# Fitting a helical minibinder to an SCP2 domain

A site lined with leucine, phenylalanine and methionine poses a problem of shape: oily side chains attract one another indiscriminately, yet a binder has to settle among them in one arrangement while accommodating the polar groups around the rim. The site here belonged to an SCP2 domain-containing protein from Bilateria, and the binder was a 90-residue minibinder with three helices.

Target sequence: MAQPKDFRVSVLFEILEGQLKQSGKPFVDKVKGTFCFKIKKDGKMGVWVVDMKNGSGSVKYDPKGKAEVTITIDDEDFIKLLTNELNPQQAFFQGKMKLAGNLGLAMRMKALESQLRPKL

Starting binder: DSFPNAFLYAFFFLLRFLFLIVLFESGDDDDDEEEFFEEMEEAYEEMMRLLKEMGSSSSPGSPELKERFFRTLDRYEELEDKIRERKRRR

This is the structural model for those sequences.
């Protein structure tokens, strides 16, 4: 069974969970969806469920997790997306990333408002 | 102080951009929607660069960097709204 330590993205999901606990509610209010990240590395697959629908949000490693939207991508490619070393449209077009599930969520996402900006 | 929650912002915009890619792939896009999407990709790239620079904890984010980020964010959200509105009219 694949463990979180088998994947480099584990650190990113830990950081995300911490930031959601501190400041997640305004972002959850704009997304209102759940996401399942299926991360591939060395023939193993890890699964993180990101809840951006309830409360301030949460992140859980759950190999049997399910969500409204599923994203499937290699460990290294996901890191490159988050560090802006890989263009998301290019990754999707090249088949490096798959999205599936309730894609109607895209139509109901709302823009950030000025009240979500940190003070300058 | 660095720009707090920079990673949460980056993750949020990645999610929104992924969904806009799905909308763009629906087909029936006109030339204006394609141009809006290309401009939005440029804004996305600039936001991600600014988030990376402001997320560096060794130097506090300058007021100028924060202002550039939110100006770029405003442009990104305007383009997004134009694409979403055009898709709804179909």
């Amino acid at each position: 069974m694949a463990q979180p330590k088998d994947f480099r993205v584990s650190v990113l999901f830990e950081i995300l969970e911490g930031q959601l606990k501190q400041s997640g509610k305004p972002f959850v209010d704009k997304v209102k969806g759940t996401f399942c990240f299926k991360i591939k590395k060395d023939g193993k697959m890890g699964v993180w469920v990101v809840d951006m629908k309830n409360g301030s949000g949460s992140v859980k490693y759950d190999p049997k997790g399910k969500a409204e939207v599923t994203i499937t991508i290699d460990d290294e490619d996901f890191i490159k997306l988050l560090t802006n070393e890989l263009n998301p449209q290019q990754a999707f077009f090249q088949g490096k990333m798959k999205l599936a599930g309730n894609l109607g969520l895209a139509m109901r996402m709302k823009a950030l408002e000025s009240q979500l900006r940190p003070k300058l | 102080d660095s720009f707090p929650n920079a990673f949460l912002y980056a993750f949020f915009f990645l999610l929104r951009f992924l969904f806009l890619i799905v909308l763009f792939e629906s087909g029936d896009d006109d030339d204006d929607e394609e141009e809006f999407f290309e401009e939005m990709e440029e804004a996305y790239e600039e936001m991600m660069r600014l988030l990376k620079e402001m997320g560096s904890s060794s130097s506090p984010g300058s007021p100028e960097l924060k202002e550039r980020f939110f100006r770029t964010l405003d442009r990104y959200e305007e383009l997004e709204d134009k694409i979403r509105e055009r898709k709804r009219r179909r």

All structures and binding effects described here were computed, and none was measured. In the starting model, binder helix 1 lay in the hydrophobic site, with helices 2 and 3 reaching its margins. Substitutions always refer to the binder, and each mutant was made from the current lead and compared with it.

## The rim and the buried face of helix 1

The first mutant was E25P + F37L. Binder Glu25, in the loop after helix 1, rested against target Phe92, and binder Phe37 in helix 2 met target Gln89. Predicted binding was much weaker, and the mutant could not be placed reliably. Proline may have strained the loop, or leucine may have covered less of the rim.

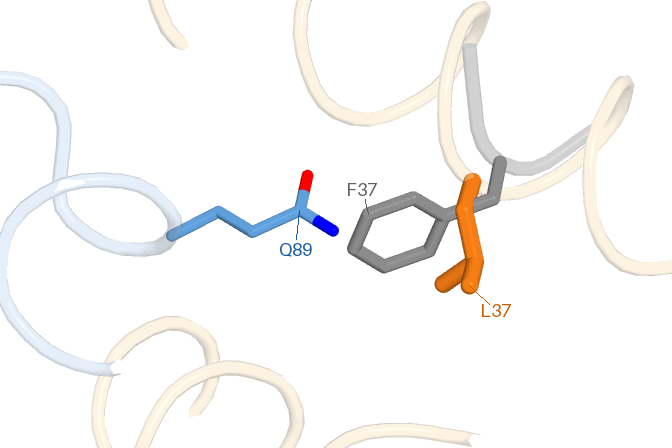
F37L near target Gln89, overlaid on the starting pose, with the old side chain gray, the new one orange and target residues blue. Dashes in these pictures mark polar contacts in a single prediction; a bond that most other predictions lack is treated as absent in the text.

E45S + K66F changed a helix 2 glutamate that hydrogen-bonded to target Asn84 and Asn87, and a helix 3 lysine that grazed target Leu120. This mutant was less likely to bind, by the model. Its position was uncertain, leaving no way to separate the shorter polar group from the added ring.

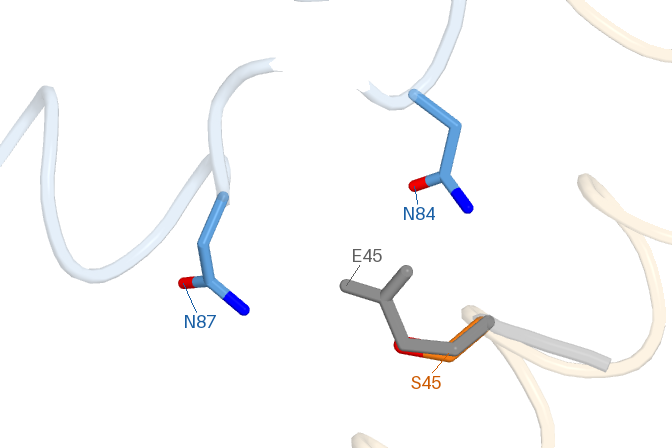
E45S with target Asn84 and Asn87.

In L18F + E77Y, the helix 1 leucine had leaned on target Met97, while the helix 3 glutamate had no lasting partner on the target. The pair was computed to be unfavorable. No dependable arrangement emerged, so crowding by the buried ring was only a possibility.

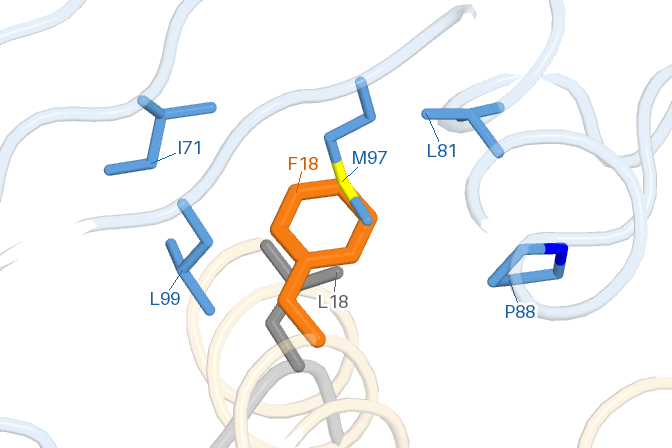
L18F among target Ile71, Leu81, Pro88, Met97 and Leu99.

F11L + V22L altered helix 1 where binder Phe11 met target Leu16, Phe37 and Val50, and binder Val22 met target Leu103. Predicted binding weakened, again without a well-defined complex. Both replacements were hydrophobic, which suggested that shape mattered as well as oiliness.

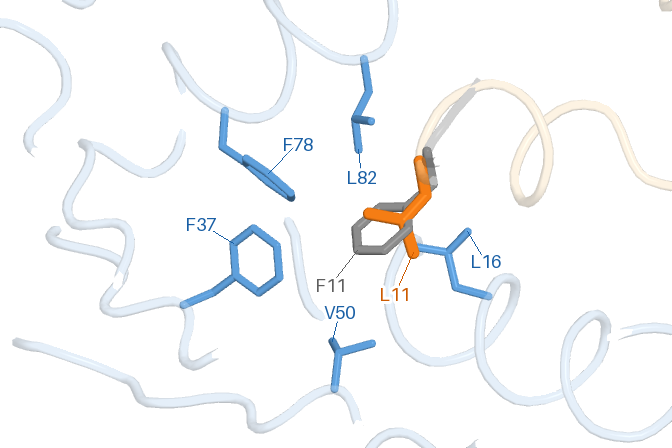
F11L among target Leu16, Phe37, Val50, Phe78 and Leu82.

L20F enlarged a helix 1 residue that made no persistent contact with the target. Predicted binding was much stronger, and this mutant became the current lead. The new ring did not engage the target either, but its neighbors shifted. Binder Tyr9 gained target Leu116, binder Phe12 traded target Lys30 and Val31 for Met52 and Met109, and binder Phe11 left target Val50. The effect was presumably indirect, perhaps through packing within the binder that reseated the helix.

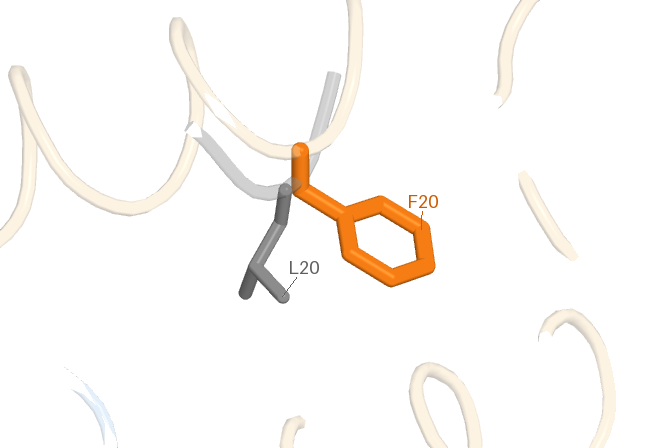
L20F, with no target residue near enough to be drawn.

## Along helix 1 and across to helix 2

R16I + E41P replaced a helix 1 arginine lying against target Lys110, despite their like charges, and a helix 2 glutamate hydrogen-bonded to target Asn87. The combination was predicted to be very harmful, and the model found no convincing placement. Proline within a helix was an obvious suspect, although the loss of arginine could also have contributed.

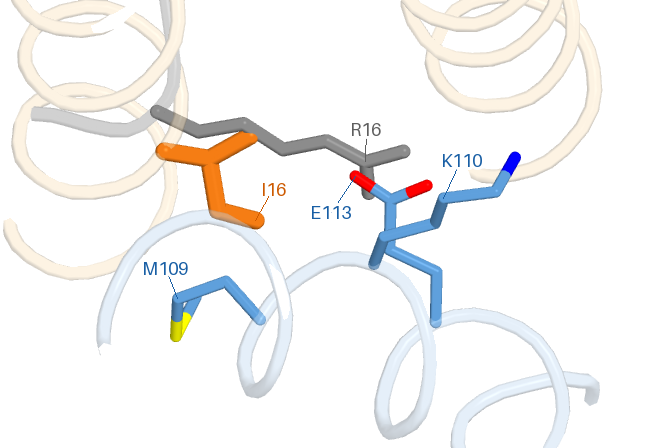
R16I with target Met109, Lys110 and Glu113.

Next came L8F + M48L. Binder Leu8 nestled against target Gln19, Leu20 and Phe27, with a backbone hydrogen bond to Gln19, and binder Met48 in helix 2 touched target Asn84. Predicted binding was weaker. The ring added target Leu16 but the hydrogen bond disappeared, while the new leucine kept Asn84. Farther along, binder Phe19 lost target Leu103, so the extra bulk may have nudged helix 1.

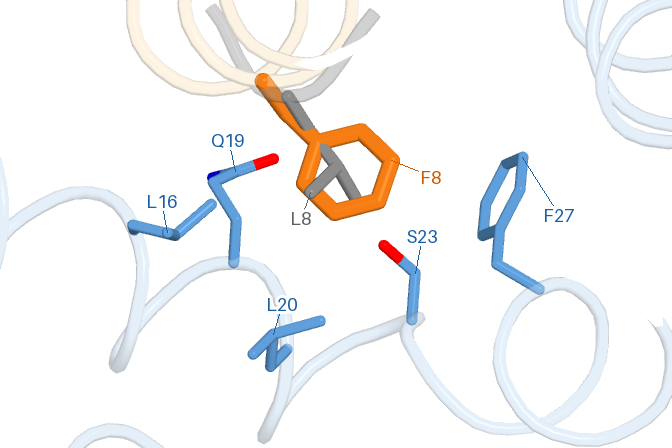
L8F among target Leu16, Gln19, Leu20, Ser23 and Phe27.

L14A + D81G trimmed a helix 1 leucine that contacted target Leu81 and Leu82, and a helix 3 aspartate salt-bridged to target Lys110. The model rated it less likely to bind. Alanine only brushed target Leu82 and Pro88, and glycine made no lasting contact. Despite some new contacts at the rim, the cost could have come from a cavity, the missing charge pair or a floppier helix.

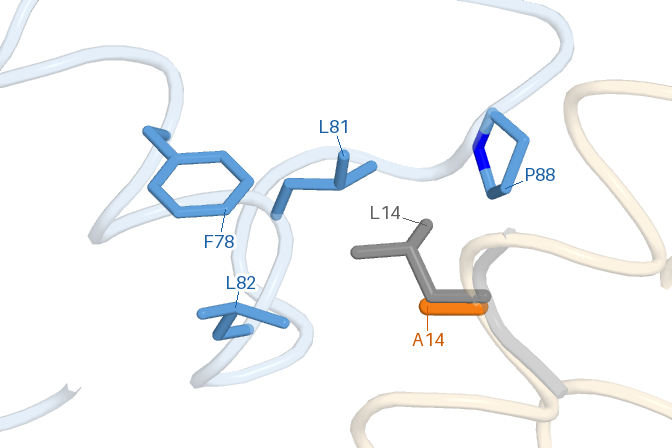
L14A with target Phe78, Leu81, Leu82 and Pro88.

In V22F + E45S, binder Val22 had been touching target Phe92, Leu99 and Leu103, and binder Glu45 hydrogen-bonded to target Asn87. This pair was computed to be favorable, and both substitutions were carried forward. The phenylalanine kept Phe92 and Leu99 and exchanged Leu103 for Met97, while the serine hydrogen-bonded to target Asn84, with a backbone bond as well. The ring plausibly filled its pocket better, though neither change was tested alone. E45S had earlier belonged to an unfavorable pair, a reminder that a pair's result does not describe each member.

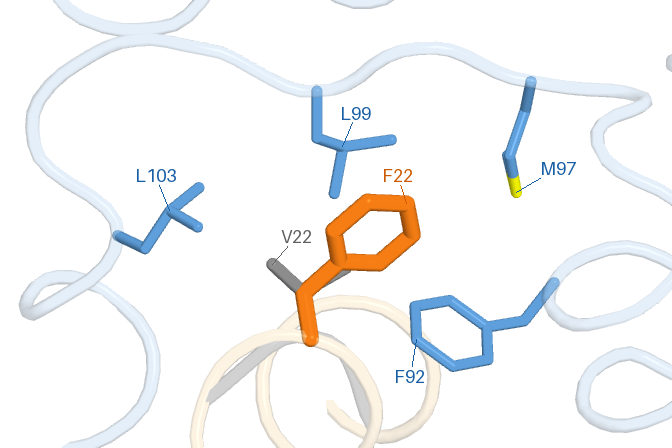
V22F among target Phe92, Met97, Leu99 and Leu103.

## The charged margin and the neighboring core

R16N changed only binder Arg16, which by now formed a salt bridge with target Glu113 while still lying against Lys110. Predicted binding fell. Asparagine instead contacted target Met107 and Met109, hydrogen-bonding to the Met107 backbone, and binder Leu15 and Leu18 lost some hydrophobic contacts. A short, neutral side chain apparently could not replace a long, positive one.

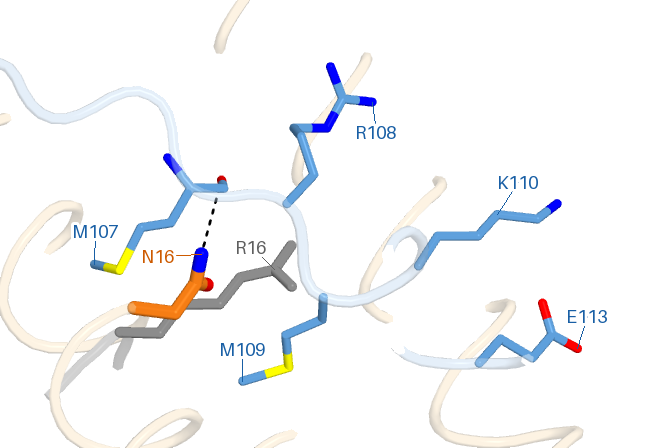
R16N beside target Met107, Met109, Lys110 and Glu113.

L14M + R16K varied that same arginine together with the binder leucine resting on target Leu81 and Leu82. It was predicted to be harmless but no improvement, and was not kept. Methionine also reached target Phe78, while lysine lay against target Met109 without the salt bridge. Length and positive charge may have mattered more than that particular bridge, unless the methionine offset a loss.

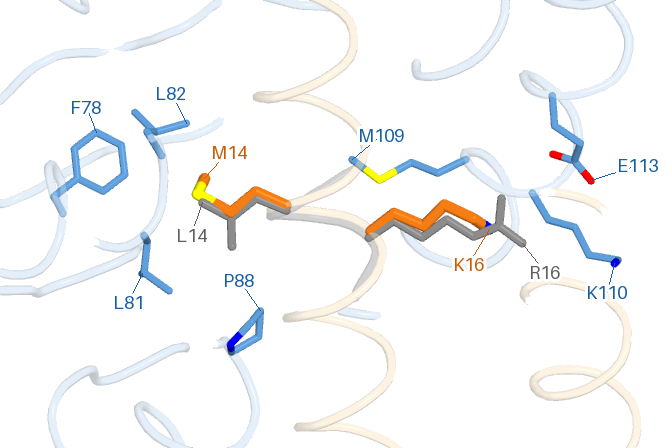
L14M + R16K with target Phe78, Leu81, Leu82, Met109, Lys110 and Glu113.

F12Q + E77I swapped polarity at both sites. Binder Phe12 sat among target Phe27, Met52, Met109 and Leu112, and binder Glu77 formed a salt bridge with target Arg117 while lying close to the like-charged Glu113. Predicted binding dropped sharply, and the complex was poorly defined. Burying an amide in place of a ring seemed the likelier cause, though the salt bridge was removed too.

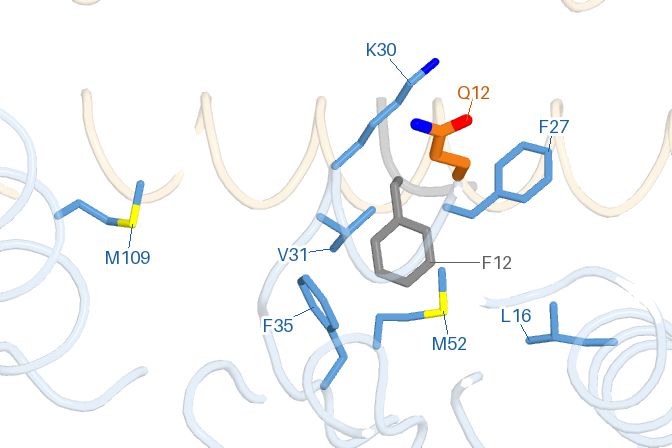
F12Q among target Leu16, Phe27, Val31, Phe35, Met52 and Met109.

With L18H + D74N, the affected residues were a binder leucine against target Pro88 and Met97, and a helix 3 aspartate paired with target Arg117. This mutant was far less likely to bind, by the model, and had no trustworthy placement. Histidine may have been too polar or the wrong shape for the pocket, and asparagine could not supply the negative charge.

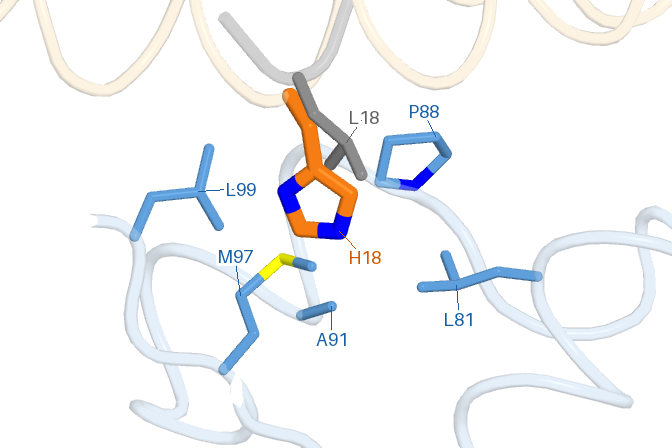
L18H overlaid on the current lead's pose, with target Leu81, Pro88, Ala91, Met97 and Leu99.

R16V + M48L returned to the binder arginine beside target Lys110 and Glu113 and the methionine on target Asn84. It was computed to be strongly unfavorable. Valine touched only target Met109, leucine retained Asn84, and binder Leu15 and Leu18 lost the same contacts as with R16N. That repetition suggested that Arg16 helped seat the helix, although M48L had now appeared in two unfavorable mutants.

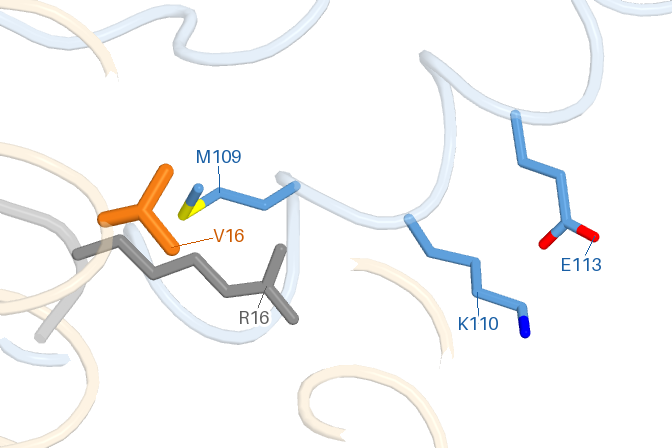
R16V with target Met109, Lys110 and Glu113.

## Helix 3 and the periphery

K66R + E77N changed a binder lysine with no steady partner, and the binder glutamate caught between target Arg117 and Glu113. The pair was predicted to be helpful and became the current lead. Arginine remained unengaged, while asparagine gave up the salt bridge and hydrogen-bonded to Glu113. Elsewhere, binder Asn5 gained target Phe27 and binder Leu8 lost its backbone bond to target Gln19. Replacing repulsion with a hydrogen bond was a plausible explanation, since tyrosine and isoleucine had also removed the charge but came in unfavorable pairs. A contribution from K66R could not be excluded.

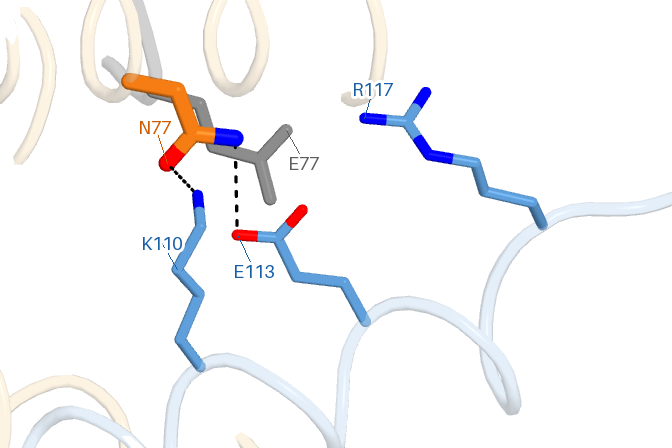
E77N with target Lys110, Glu113 and Arg117.

In N5D + K52N, binder Asn5, in the loop before helix 1, hydrogen-bonded to target Ser23 and touched Phe27, whereas binder Lys52 in helix 2 had no regular contact. Predicted binding was essentially unchanged, so the current lead stood. Aspartate preserved both interactions, probably because of its similar shape, and the new asparagine stayed clear of the target.

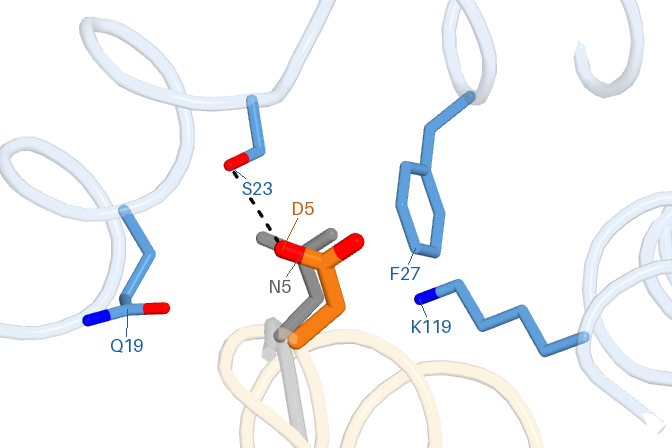
N5D with target Gln19, Ser23, Phe27 and Lys119.

Y9F + R16H altered helix 1 where binder Tyr9 contacted target Phe27 and Leu116 and hydrogen-bonded to Gln115, and binder Arg16 met target Met109, Lys110 and Glu113. The model predicted weaker binding. Phenylalanine added target Leu112 but lacked the hydroxyl for Gln115, and histidine lay against target Met107 and Met109 with no salt bridge. Either polar loss could have been responsible.

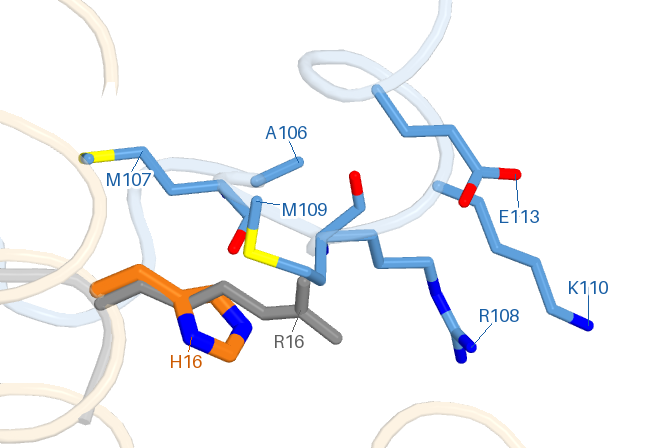
R16H beside target Met107, Met109, Lys110 and Glu113.

F24Y added a hydroxyl to a helix 1 ring that had no sustained contact with the target. It was computed to be neutral and was not retained. Tyrosine likewise stayed out of the interface, which probably explained the indifference.

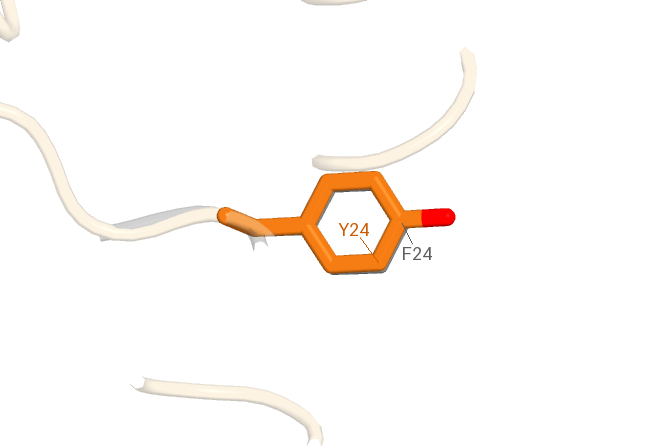
F24Y, with no target residue within drawing distance.

F17Y made the same chemical change to a helix 1 ring resting on target Pro88. Predicted binding stayed about level, and the current lead was unchanged. Tyrosine kept Pro88 and hydrogen-bonded to target Gln89, but binder Glu25 lost its bond to Gln89 and binder Ser45 lost one to target Asn84. The rim seemed merely to have exchanged partners.

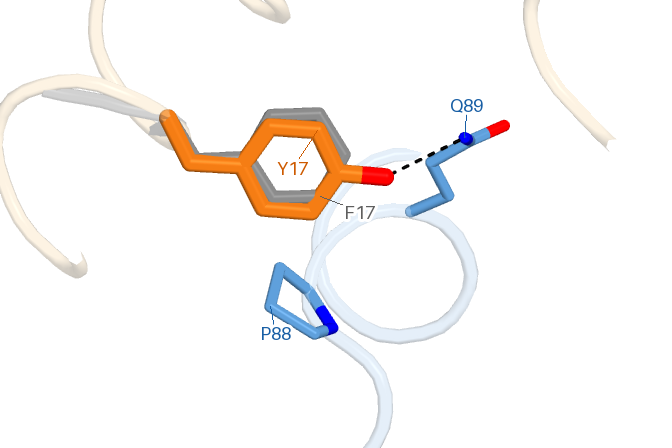
F17Y with target Pro88 and Gln89.

## The assembled interface

The best design overall carried L20F + V22F + E45S + K66R + E77N. Its interface was modelled with confidence, and its predicted binding was much stronger than that of the starting binder.

Final binder: DSFPNAFLYAFFFLLRFLFFIFLFESGDDDDDEEEFFEEMEEAYSEMMRLLKEMGSSSSPGSPELRERFFRTLDRYNELEDKIRERKRRR

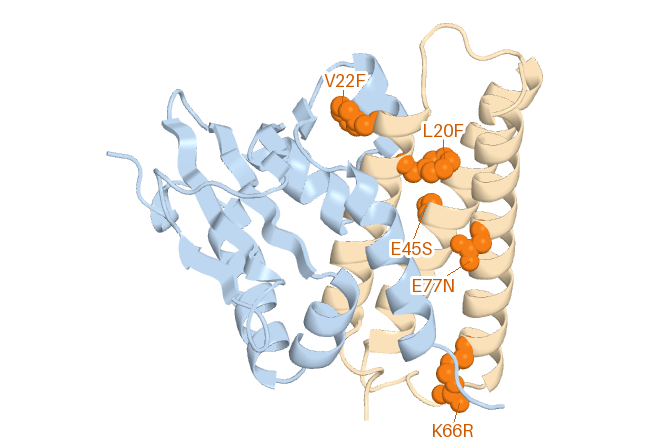
The final complex, with the target pale blue, the binder pale orange and side chains differing from the start shown as orange spheres.

## What this target wants

The predictions favored a continuous hydrophobic face on binder helix 1, with rings at 11, 12 and 22, leucine at 8 and 18, and leucine or methionine at 14. Binder Phe7, Leu15 and Phe19 also lined the core but were never varied. Phenylalanine at binder position 20 was strongly favored on its own, despite making no steady target contact.

At the margins, the predictions favored a long, positive side chain at binder position 16 and a neutral hydrogen-bonding one at 77, both near target Glu113. The best design also used binder Asp74 against target Arg117, Tyr9 against target Gln115, and Ser45 against target Asn84.

The changes to avoid, by these predictions, were polar or undersized side chains in the core, larger rings at binder positions 8 and 18, shorter neutral residues at 16, and prolines at 25 or 41. Most of that evidence came from paired substitutions, so it applied more firmly to the combinations than to any one residue.